The target is a CENP-V/GFA domain-containing protein from Alphaproteobacteria. Its binding site is mostly loops, supported by a few helix and strand residues.

Target sequence: MNRKKRGGEVATYSGSCHCGAVNFEVNAELTKGVVCDCTICKRKGAVMVLIDKEQLTITSGTEQLSSYQFNTNIANHFFCRTCGIYTHHKRRRDDGFGVNTGCLDNFSVTDFDEVIKFKGSELSVVED

Starting minibinder, 89 residues: GLEELREALRRGSKDFKEALREFPGRKDSEELAKFLKQRLGKEAFEFIDALYDAYLGTPELREVALEIFREQGVSPERFVQFYNSIQMQ

A model of the two together, with the target as the first chain:
Amino acid sequence: MNRKKRGGEVATYSGSCHCGAVNFEVNAELTKGVVCDCTICKRKGAVMVLIDKEQLTITSGTEQLSSYQFNTNIANHFFCRTCGIYTHHKRRRDDGFGVNTGCLDNFSVTDFDEVIKFKGSELSVVED
Amino acid sequence: GLEELREALRRGSKDFKEALREFPGRKDSEELAKFLKQRLGKEAFEFIDALYDAYLGTPELREVALEIFREQGVSPERFVQFYNSIQMQ
Repeated sequence: MNRKKRGGEVATYSGSCHCGAVNFEVNAELTKGVVCDCTICKRKGAVMVLIDKEQLTITSGTEQLSSYQFNTNIANHFFCRTCGIYTHHKRRRDDGFGVNTGCLDNFSVTDFDEVIKFKGSELSVVED
Repeated sequence: GLEELREALRRGSKDFKEALREFPGRKDSEELAKFLKQRLGKEAFEFIDALYDAYLGTPELREVALEIFREQGVSPERFVQFYNSIQMQ
């Protein structure tokens, strides 16, 4: 019973924070979601989708976003300053985005073909 | 191209190895990322990015990455985990 197993199609998804102050569009093929156990990801508890820089457009409320950085202070994490909903982050490397799929209209995490679990917490890269 | 990536990897590999030897303890990926930024600046992350690309690249590029991992005592699996974590930082 895997009706959503085939690869998705590029589509435009609207999204917003909870209060409606921040609105955006994602133009992408949404087939894989991501969850991660790193310190910020475990706290926000969201299934994210990773997209390219050109695939996210903030359609209104840019000035209603607050940003957060930590540790190396390179990546940017954005949330609505009014309702607190985490909407997206800008990745360290390539100016691409992670988008909180809970903010997308007419989309459910069950629509993904796969949800990938990243291990982002802990451990030195050096082997014992 | 391949030559440009290989050259960047060779240049960064020496500095990265030295930094890993200096890194105090075997702590988590956030502490390592902070140390690398302090010790090597943004060039550390350029090397990490190039190494990641090579590891996921063509068989020839992957072999270059594996050689570097072996030379530095770095686990490829733990490197990928570290790479994923620093995208958020």

The site includes a cysteine-rich patch from Cys36 to Cys41, a loop from Phe70 to Ala75, the basic pair Arg92 and Arg93, and a tail from Phe118 to Asp128. All structures here are predicted, and the binding outcomes are computed from them rather than measured. Each mutant is built on the baseline, the best design so far.

Versus the starting design, the R78L/Q81W mutant is predicted to be the weaker binder. Binder Trp81 extends beyond glutamine's contact with target Lys119 to reach Cys38, Phe118 and Gly120 and hydrogen-bond to Asp37. Leucine, however, cannot replace the bond from binder Arg78 to the target's Val126 backbone, and losses along this tail may outweigh the gain.

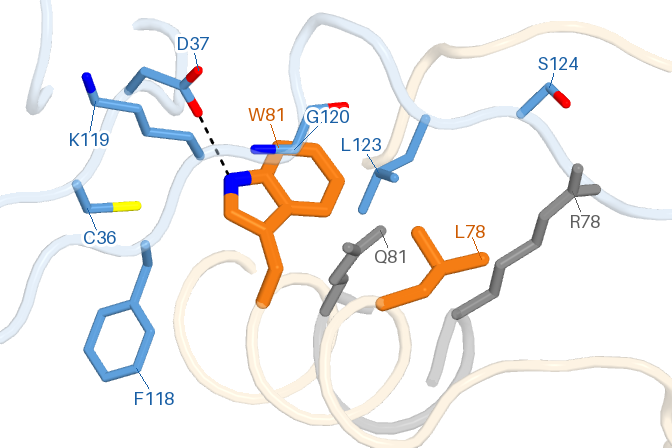
Q81W and R78L near target Asp37, Phe118 and Leu123, with old side chains gray, new ones orange and target residues blue. Throughout, dashed lines are the polar contacts of just the one model drawn; a bond that most other predictions lack is treated as absent in the text.

There is reason to expect that E30D/A33Q/Q89H makes binding much weaker. The mutant cannot be placed reliably on the target. In the baseline, binder Glu30 hydrogen-bonds to target Thr39, binder Gln89 lies along the Phe70 loop and binder Ala33 is peripheral, so the outer two substitutions are the likelier causes.

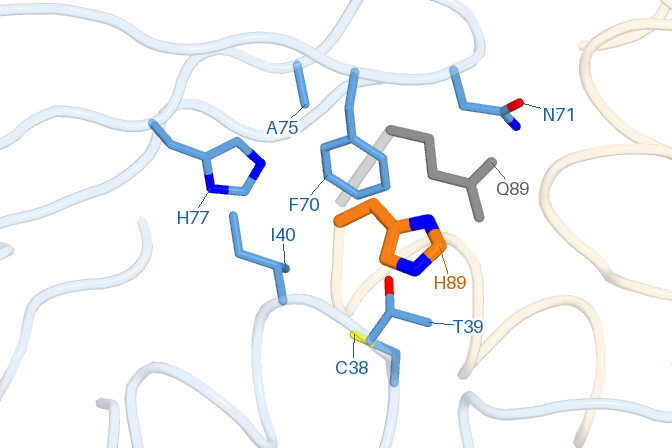
Q89H laid onto the earlier design's pose, beside target Phe70, Asn71 and Ala75.

In the S75L/S85W/I86E mutant, modelled recognition of the target is poorer than in the baseline. Binder Leu75 keeps serine's contacts, Trp85 reaches the target's cysteine patch and Glu86 forms a salt bridge with target Arg92. Yet binder Glu30 loses its bonds to target Thr39 and Asn71, perhaps displaced by the bulky tryptophan.

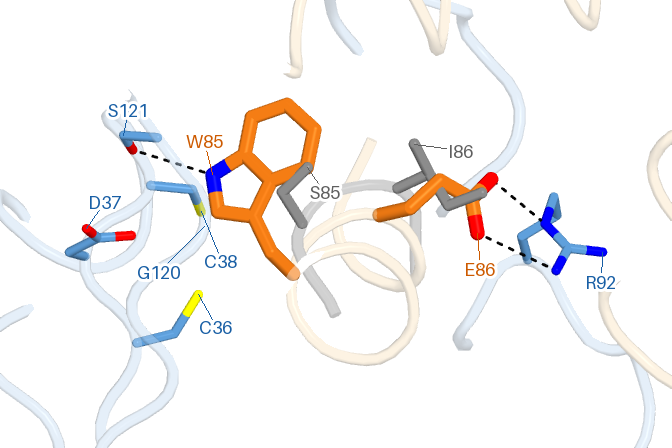
S85W and I86E with target Cys36, Cys38, Arg92 and Ser121.

After R78L/Y83F/S85L, the binder is expected to hold the target more loosely. The leucines add nonpolar contact, but the bond from binder Arg78 to the target's Val126 backbone disappears, as does that from binder Tyr83 to target Arg93. Extra packing apparently does not repay the lost hydrogen bonds.

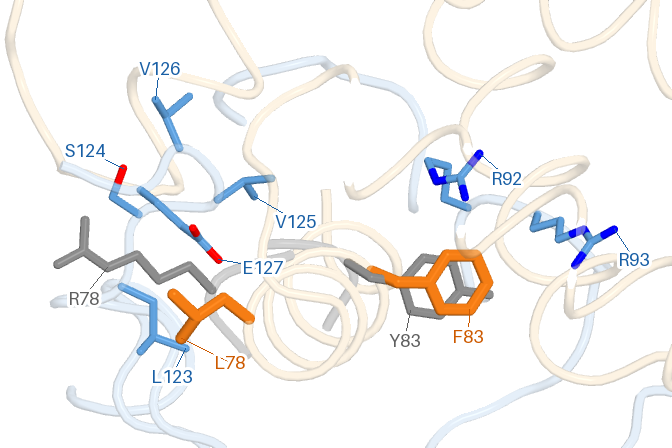
R78L and Y83F with target Arg92, Arg93 and Leu123 through Glu127.

Versus the baseline, E31R/R78N/Q81W is predicted to bind better, and it becomes the new baseline. Binder Trp81 again spans target Cys38 and the Phe118 segment and bonds to Asp37. Binder Asn78 trades arginine's Val126 bond for one to the target's Ser124 backbone and rests against Leu123. Binder Arg31 only grazes target Asn71, where glutamate had no stable contact. Comparison with R78L/Q81W suggests that a polar residue at 78 matters, although E31R may also contribute.

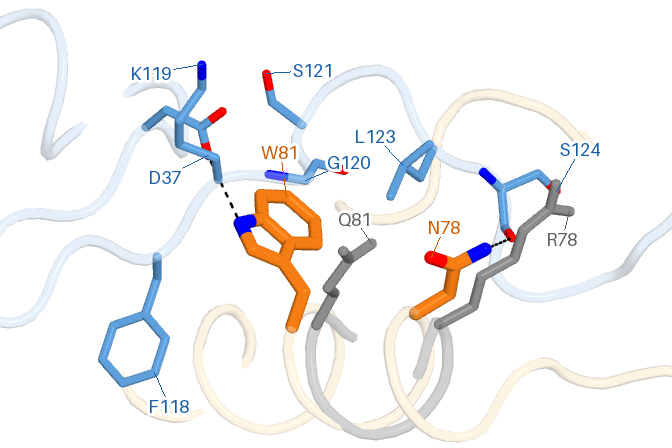
Q81W and R78N with target Asp37, Phe118, Leu123 and Ser124.

The model suggests that R26K/K37T leaves affinity about where it was, so the baseline stands. Binder Lys26 replaces a bond to target Ser124 with a salt bridge to Glu122, while binder Thr37 bonds to the backbone of target Asn71 instead of Thr72. These look like even trades.

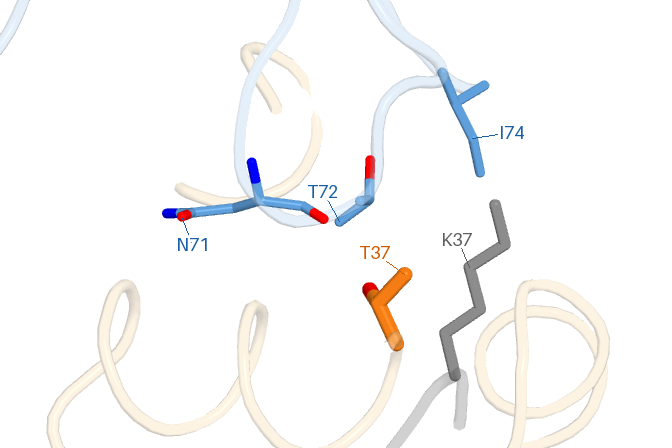
K37T beside target Asn71, Thr72 and Ile74.

The G73Y/M88F mutant is computed to be a weaker binder than the baseline. Binder Tyr73 adds nothing to glycine's backbone bond with target Glu127. Binder Phe88 stays against target Cys41, His77 and His89 but exchanges Ile40 for Cys38. A rigid ring may fit less well than flexible methionine, though these similar contacts leave the cause unclear.

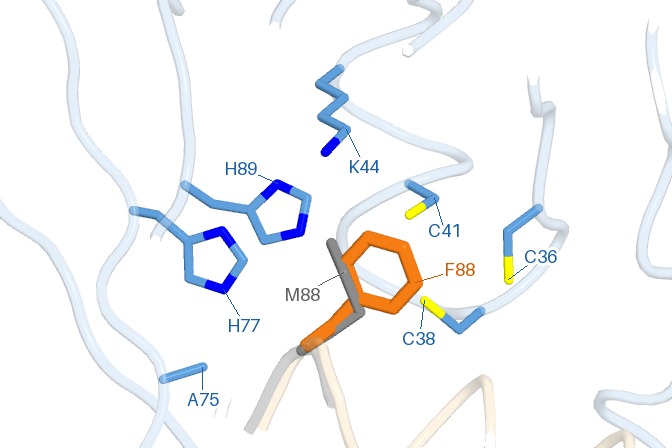
M88F among target Cys38, Cys41, His77 and His89.

There is reason to expect that E30N/N78R/Q87A weakens binding greatly. Shorter, neutral Asn30 keeps the binder's backbone bond to target Asn71 but loses glutamate's hold on Cys38 and Thr39. Binder Arg78 still bonds to target Ser124 but leaves Leu123, and binder Ala87 retains the backbone pairing with target Arg92. Position 30 shows the clearest loss.

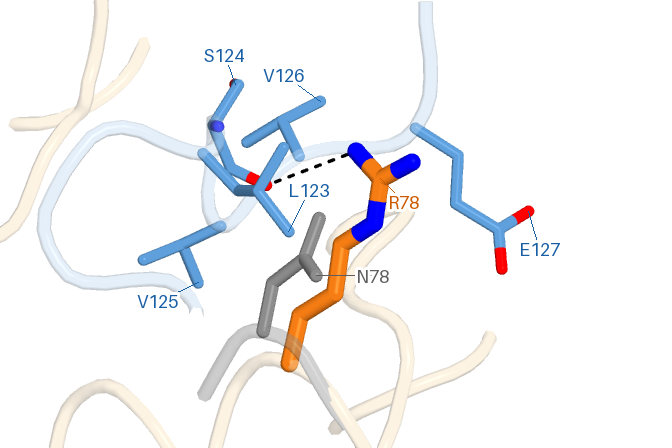
N78R alongside target Leu123 through Glu127.

In the K27M/S29T/E30I mutant, predicted recognition is far poorer than in the baseline. Binder Met27 gains contact with target Val126, but binder Thr29 drops serine's bonds to the target's Leu123 and Val125 backbone. Binder Ile30 has no polar tip to offer target Thr39, so two polar attachments seem to fail together.

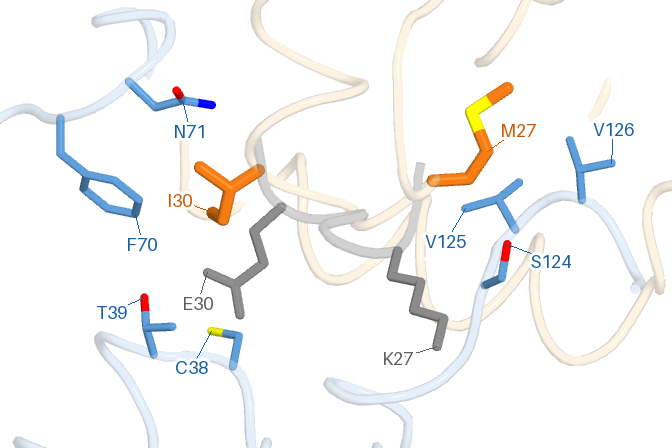
E30I and K27M with target Thr39, Asn71 and Val126.

After F45L/V74L/N84M, the binder is modelled as holding the target more tightly, and all three substitutions carry forward. Binder Leu45 largely gives up phenylalanine's contact with target Thr72 and Ile74. Binder Leu74 and Met84 keep the same target partners, Val125 and Phe118, while binder Ser29, Ser75 and Phe79 settle against Val125. Better nonpolar coverage is a plausible reason, but no substitution is tested alone.

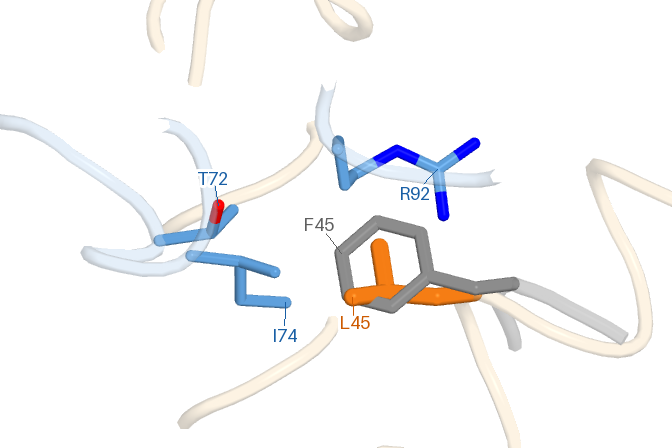
F45L near target Thr72, Ile74 and Arg92.

Versus this baseline, L45E/F79L/I86L is predicted to bind far worse. No dependable pose emerges to explain why. Possible causes are a new charge near target Ile74, removal of the binder's Phe79 ring from target Val125, and altered branching beside target Arg92.

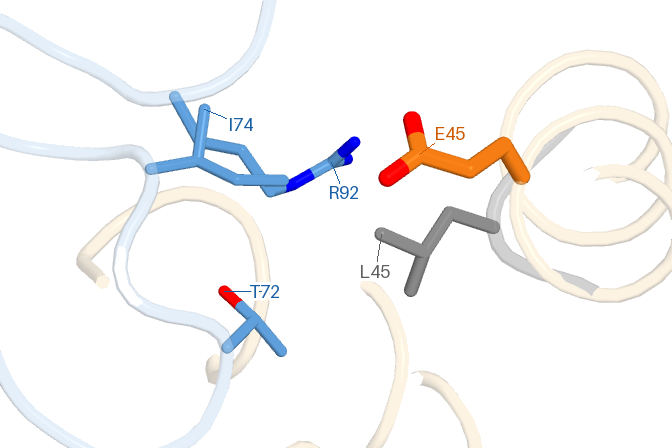
L45E laid onto the earlier design's pose, near target Thr72, Ile74 and Arg92.

The model suggests that D53I/Y83L/M84W leaves affinity much lower than before. The complex is too uncertain to read, but the nonpolar replacements cannot reproduce the salt bridge and hydrogen bond that binder Asp53 and Tyr83 make with target Arg93. Tryptophan may also be too large beside target Phe118.

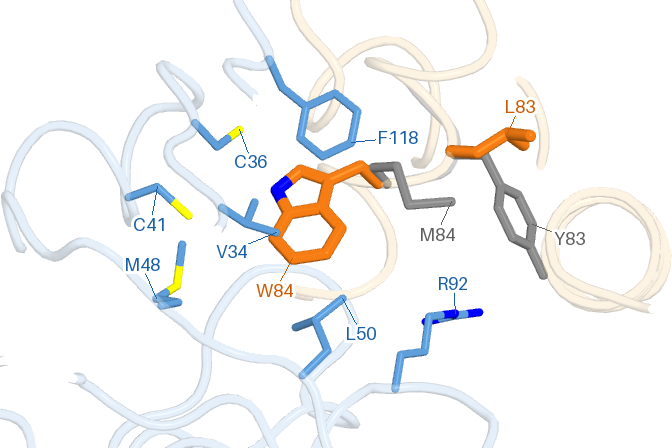
M84W and Y83L with target Cys36, Met48, Arg92 and Phe118.

Against the baseline, the E30H/F79A/Y83F mutant is predicted to be by far the weaker binder. It too has no trustworthy placement. The replaced side chains engage target Thr39, Val125 and Arg93 respectively, so separate parts of the interface probably suffer at once.

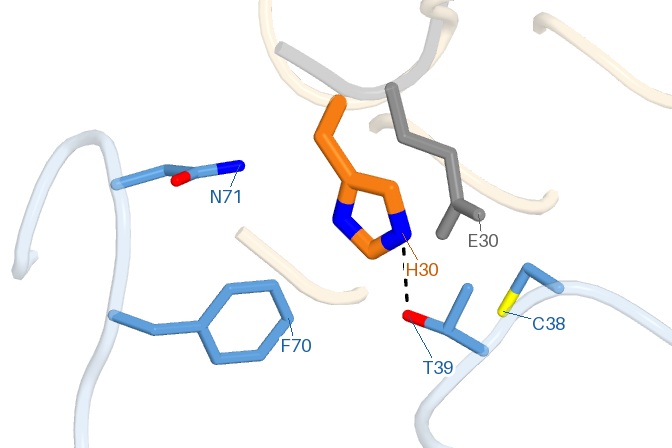
E30H with target Cys38, Thr39, Phe70 and Asn71.

D49Y/Q89W can be expected to make binding much weaker. Binder Tyr49 still touches target Arg93 but lacks the charge for aspartate's salt bridges with Arg92 and Arg93. Binder Trp89 preserves the backbone bonds to the target loop while losing glutamine's bond to Asn71. Aromatic bulk seems a poor substitute for these polar groups.

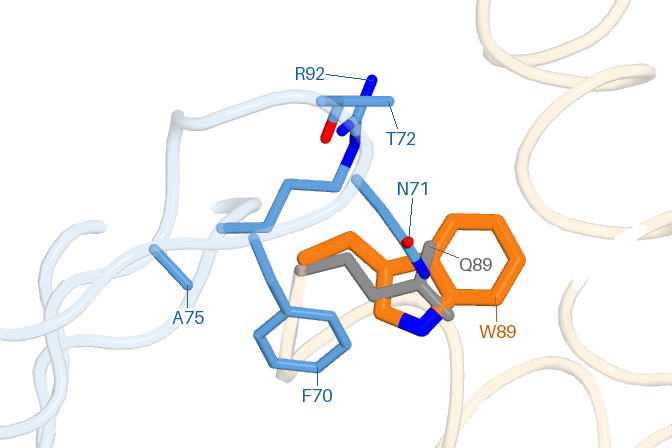
Q89W beside target Phe70, Asn71, Thr72 and Ala75.

In the K34H/L45F/G73D mutant, computed recognition falls far below the baseline's. Binder His34 makes less contact with target Asn71 than lysine does, and restored Phe45 only skims the target. Binder Asp73 loses glycine's backbone bond to target Glu127, possibly because Glu127 and Asp128 repel the added negative charge.

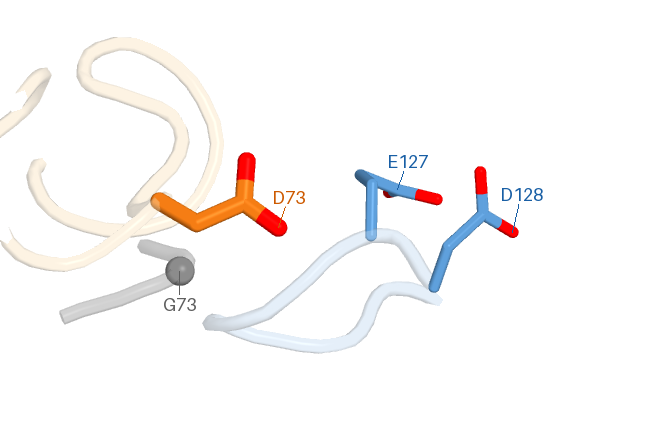
G73D near target Glu127 and Asp128, with the old binder laid onto the new pose.

After E30V/D53N/Q89A, the binder's predicted hold is far looser. Its position on the target is unresolved. Chemically, the substitutions remove the carboxylates facing target Thr39 and Arg93 and the amide beside target Asn71, any of which could matter.

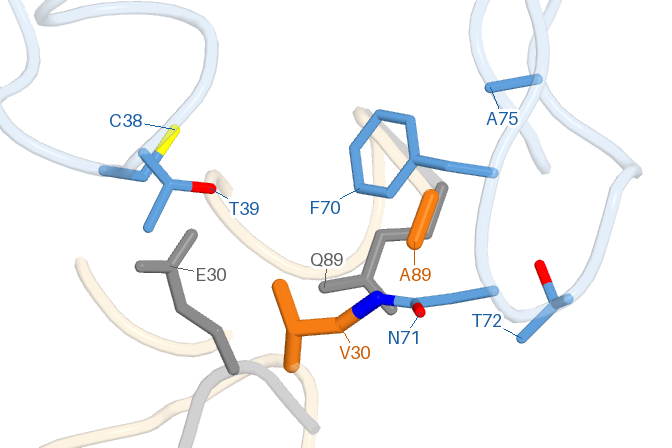
Q89A and E30V with target Thr39, Phe70 and Asn71.

Versus the baseline, K34S/S85V is predicted to bind better, and both substitutions are kept. Binder Ser34 sits against target Thr72 as well as lysine's partner, Asn71. Binder Val85 meets target Cys38, which serine scarcely reaches. A compact nonpolar group may suit this space, since leucine and tryptophan appear only in poorer mutants, but the credit cannot be divided.

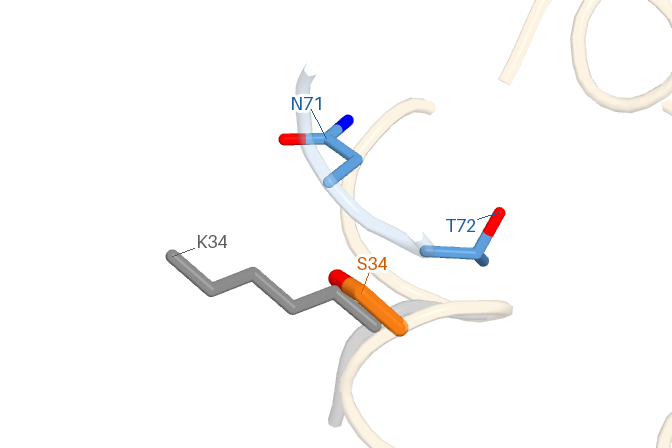
K34S beside target Asn71 and Thr72.

The model suggests that I86Y/Q89H leaves affinity far lower. Binder Tyr86 leans on target Arg92 without isoleucine's backbone bond. Binder His89 still bonds to target Asn71 but loses packing against Thr72 and backbone pairing with Ala75. The binder's C-terminus may need precise alignment, though these small shifts only partly explain so large a drop.

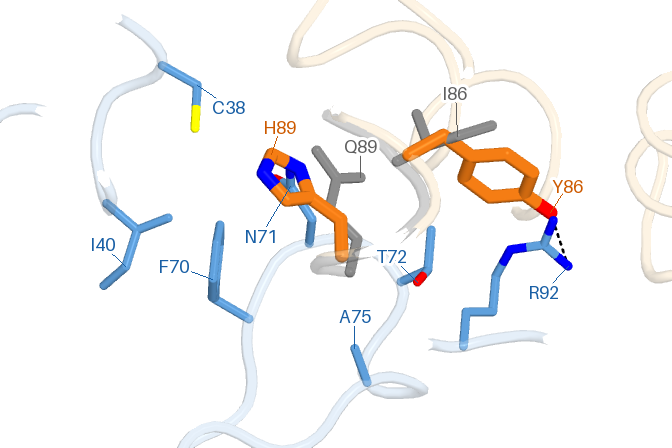
Q89H and I86Y with target Asn71, Thr72, Ala75 and Arg92.

The E30K/L32M/S34T mutant is expected to be a much weaker binder than the baseline. Binder Lys30 and Thr34 lose all stable contact, abandoning target Cys38, Thr39, Asn71 and Thr72. Binder Met32 brushes target Asn71, whereas leucine lay near Val125 and Val126. The binder appears to shift, plausibly because of the charge reversal at 30.

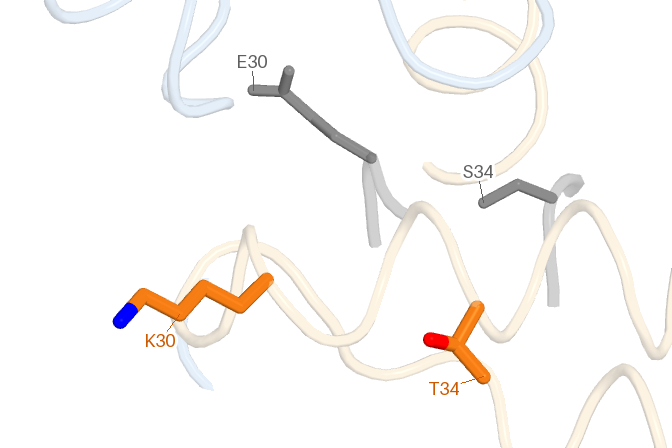
E30K and S34T, with the old binder laid onto the new pose.

The best design overall is E31R/K34S/F45L/V74L/R78N/Q81W/N84M/S85V, predicted to bind far better than the start, with a confidently modelled interface.

Final sequence: GLEELREALRRGSKDFKEALREFPGRKDSERLASFLKQRLGKEALEFIDALYDAYLGTPELREVALEIFREQGLSPENFVWFYMVIQMQ

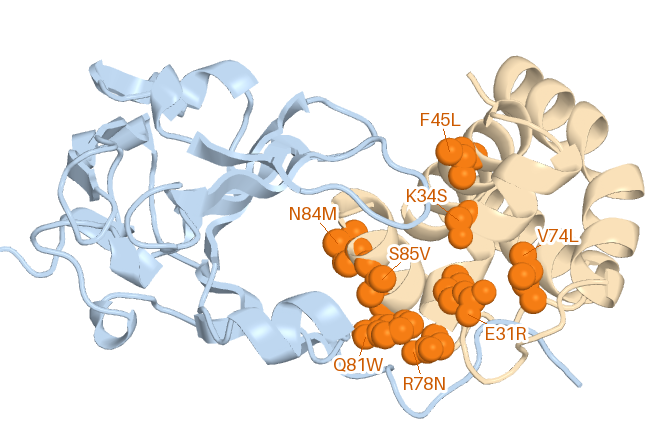
The whole final complex, with the target pale blue, the binder pale orange and side chains that differ from the start as orange spheres.

The predictions favor a binder that keeps its polar anchors: Glu30 for target Thr39, Asp49 and Asp53 for the target's arginine pair, Tyr83 for target Arg93, and Gln89 along the target's Phe70 loop. Every mutant altering binder Glu30, Asp49, Asp53 or Gln89 fares far worse, though always alongside other substitutions. The predictions also favor retaining binder Ile86 beside target Arg92, flexible Met88 against the target's histidines, and Gly73 beside the acidic end of its tail.

Around these anchors, the favored binder has tryptophan at 81 spanning target Asp37 and Phe118, a short polar side chain at 78 for the tail's backbone, and a small one at 34. Moderate nonpolar side chains at 74, 84 and 85 complete the set. Changes to avoid include trading anchoring charges or hydrogen bonds for hydrophobic bulk, placing leucine at 78 or an acid at 73, and putting large rings at 85, 86, 88 or 89.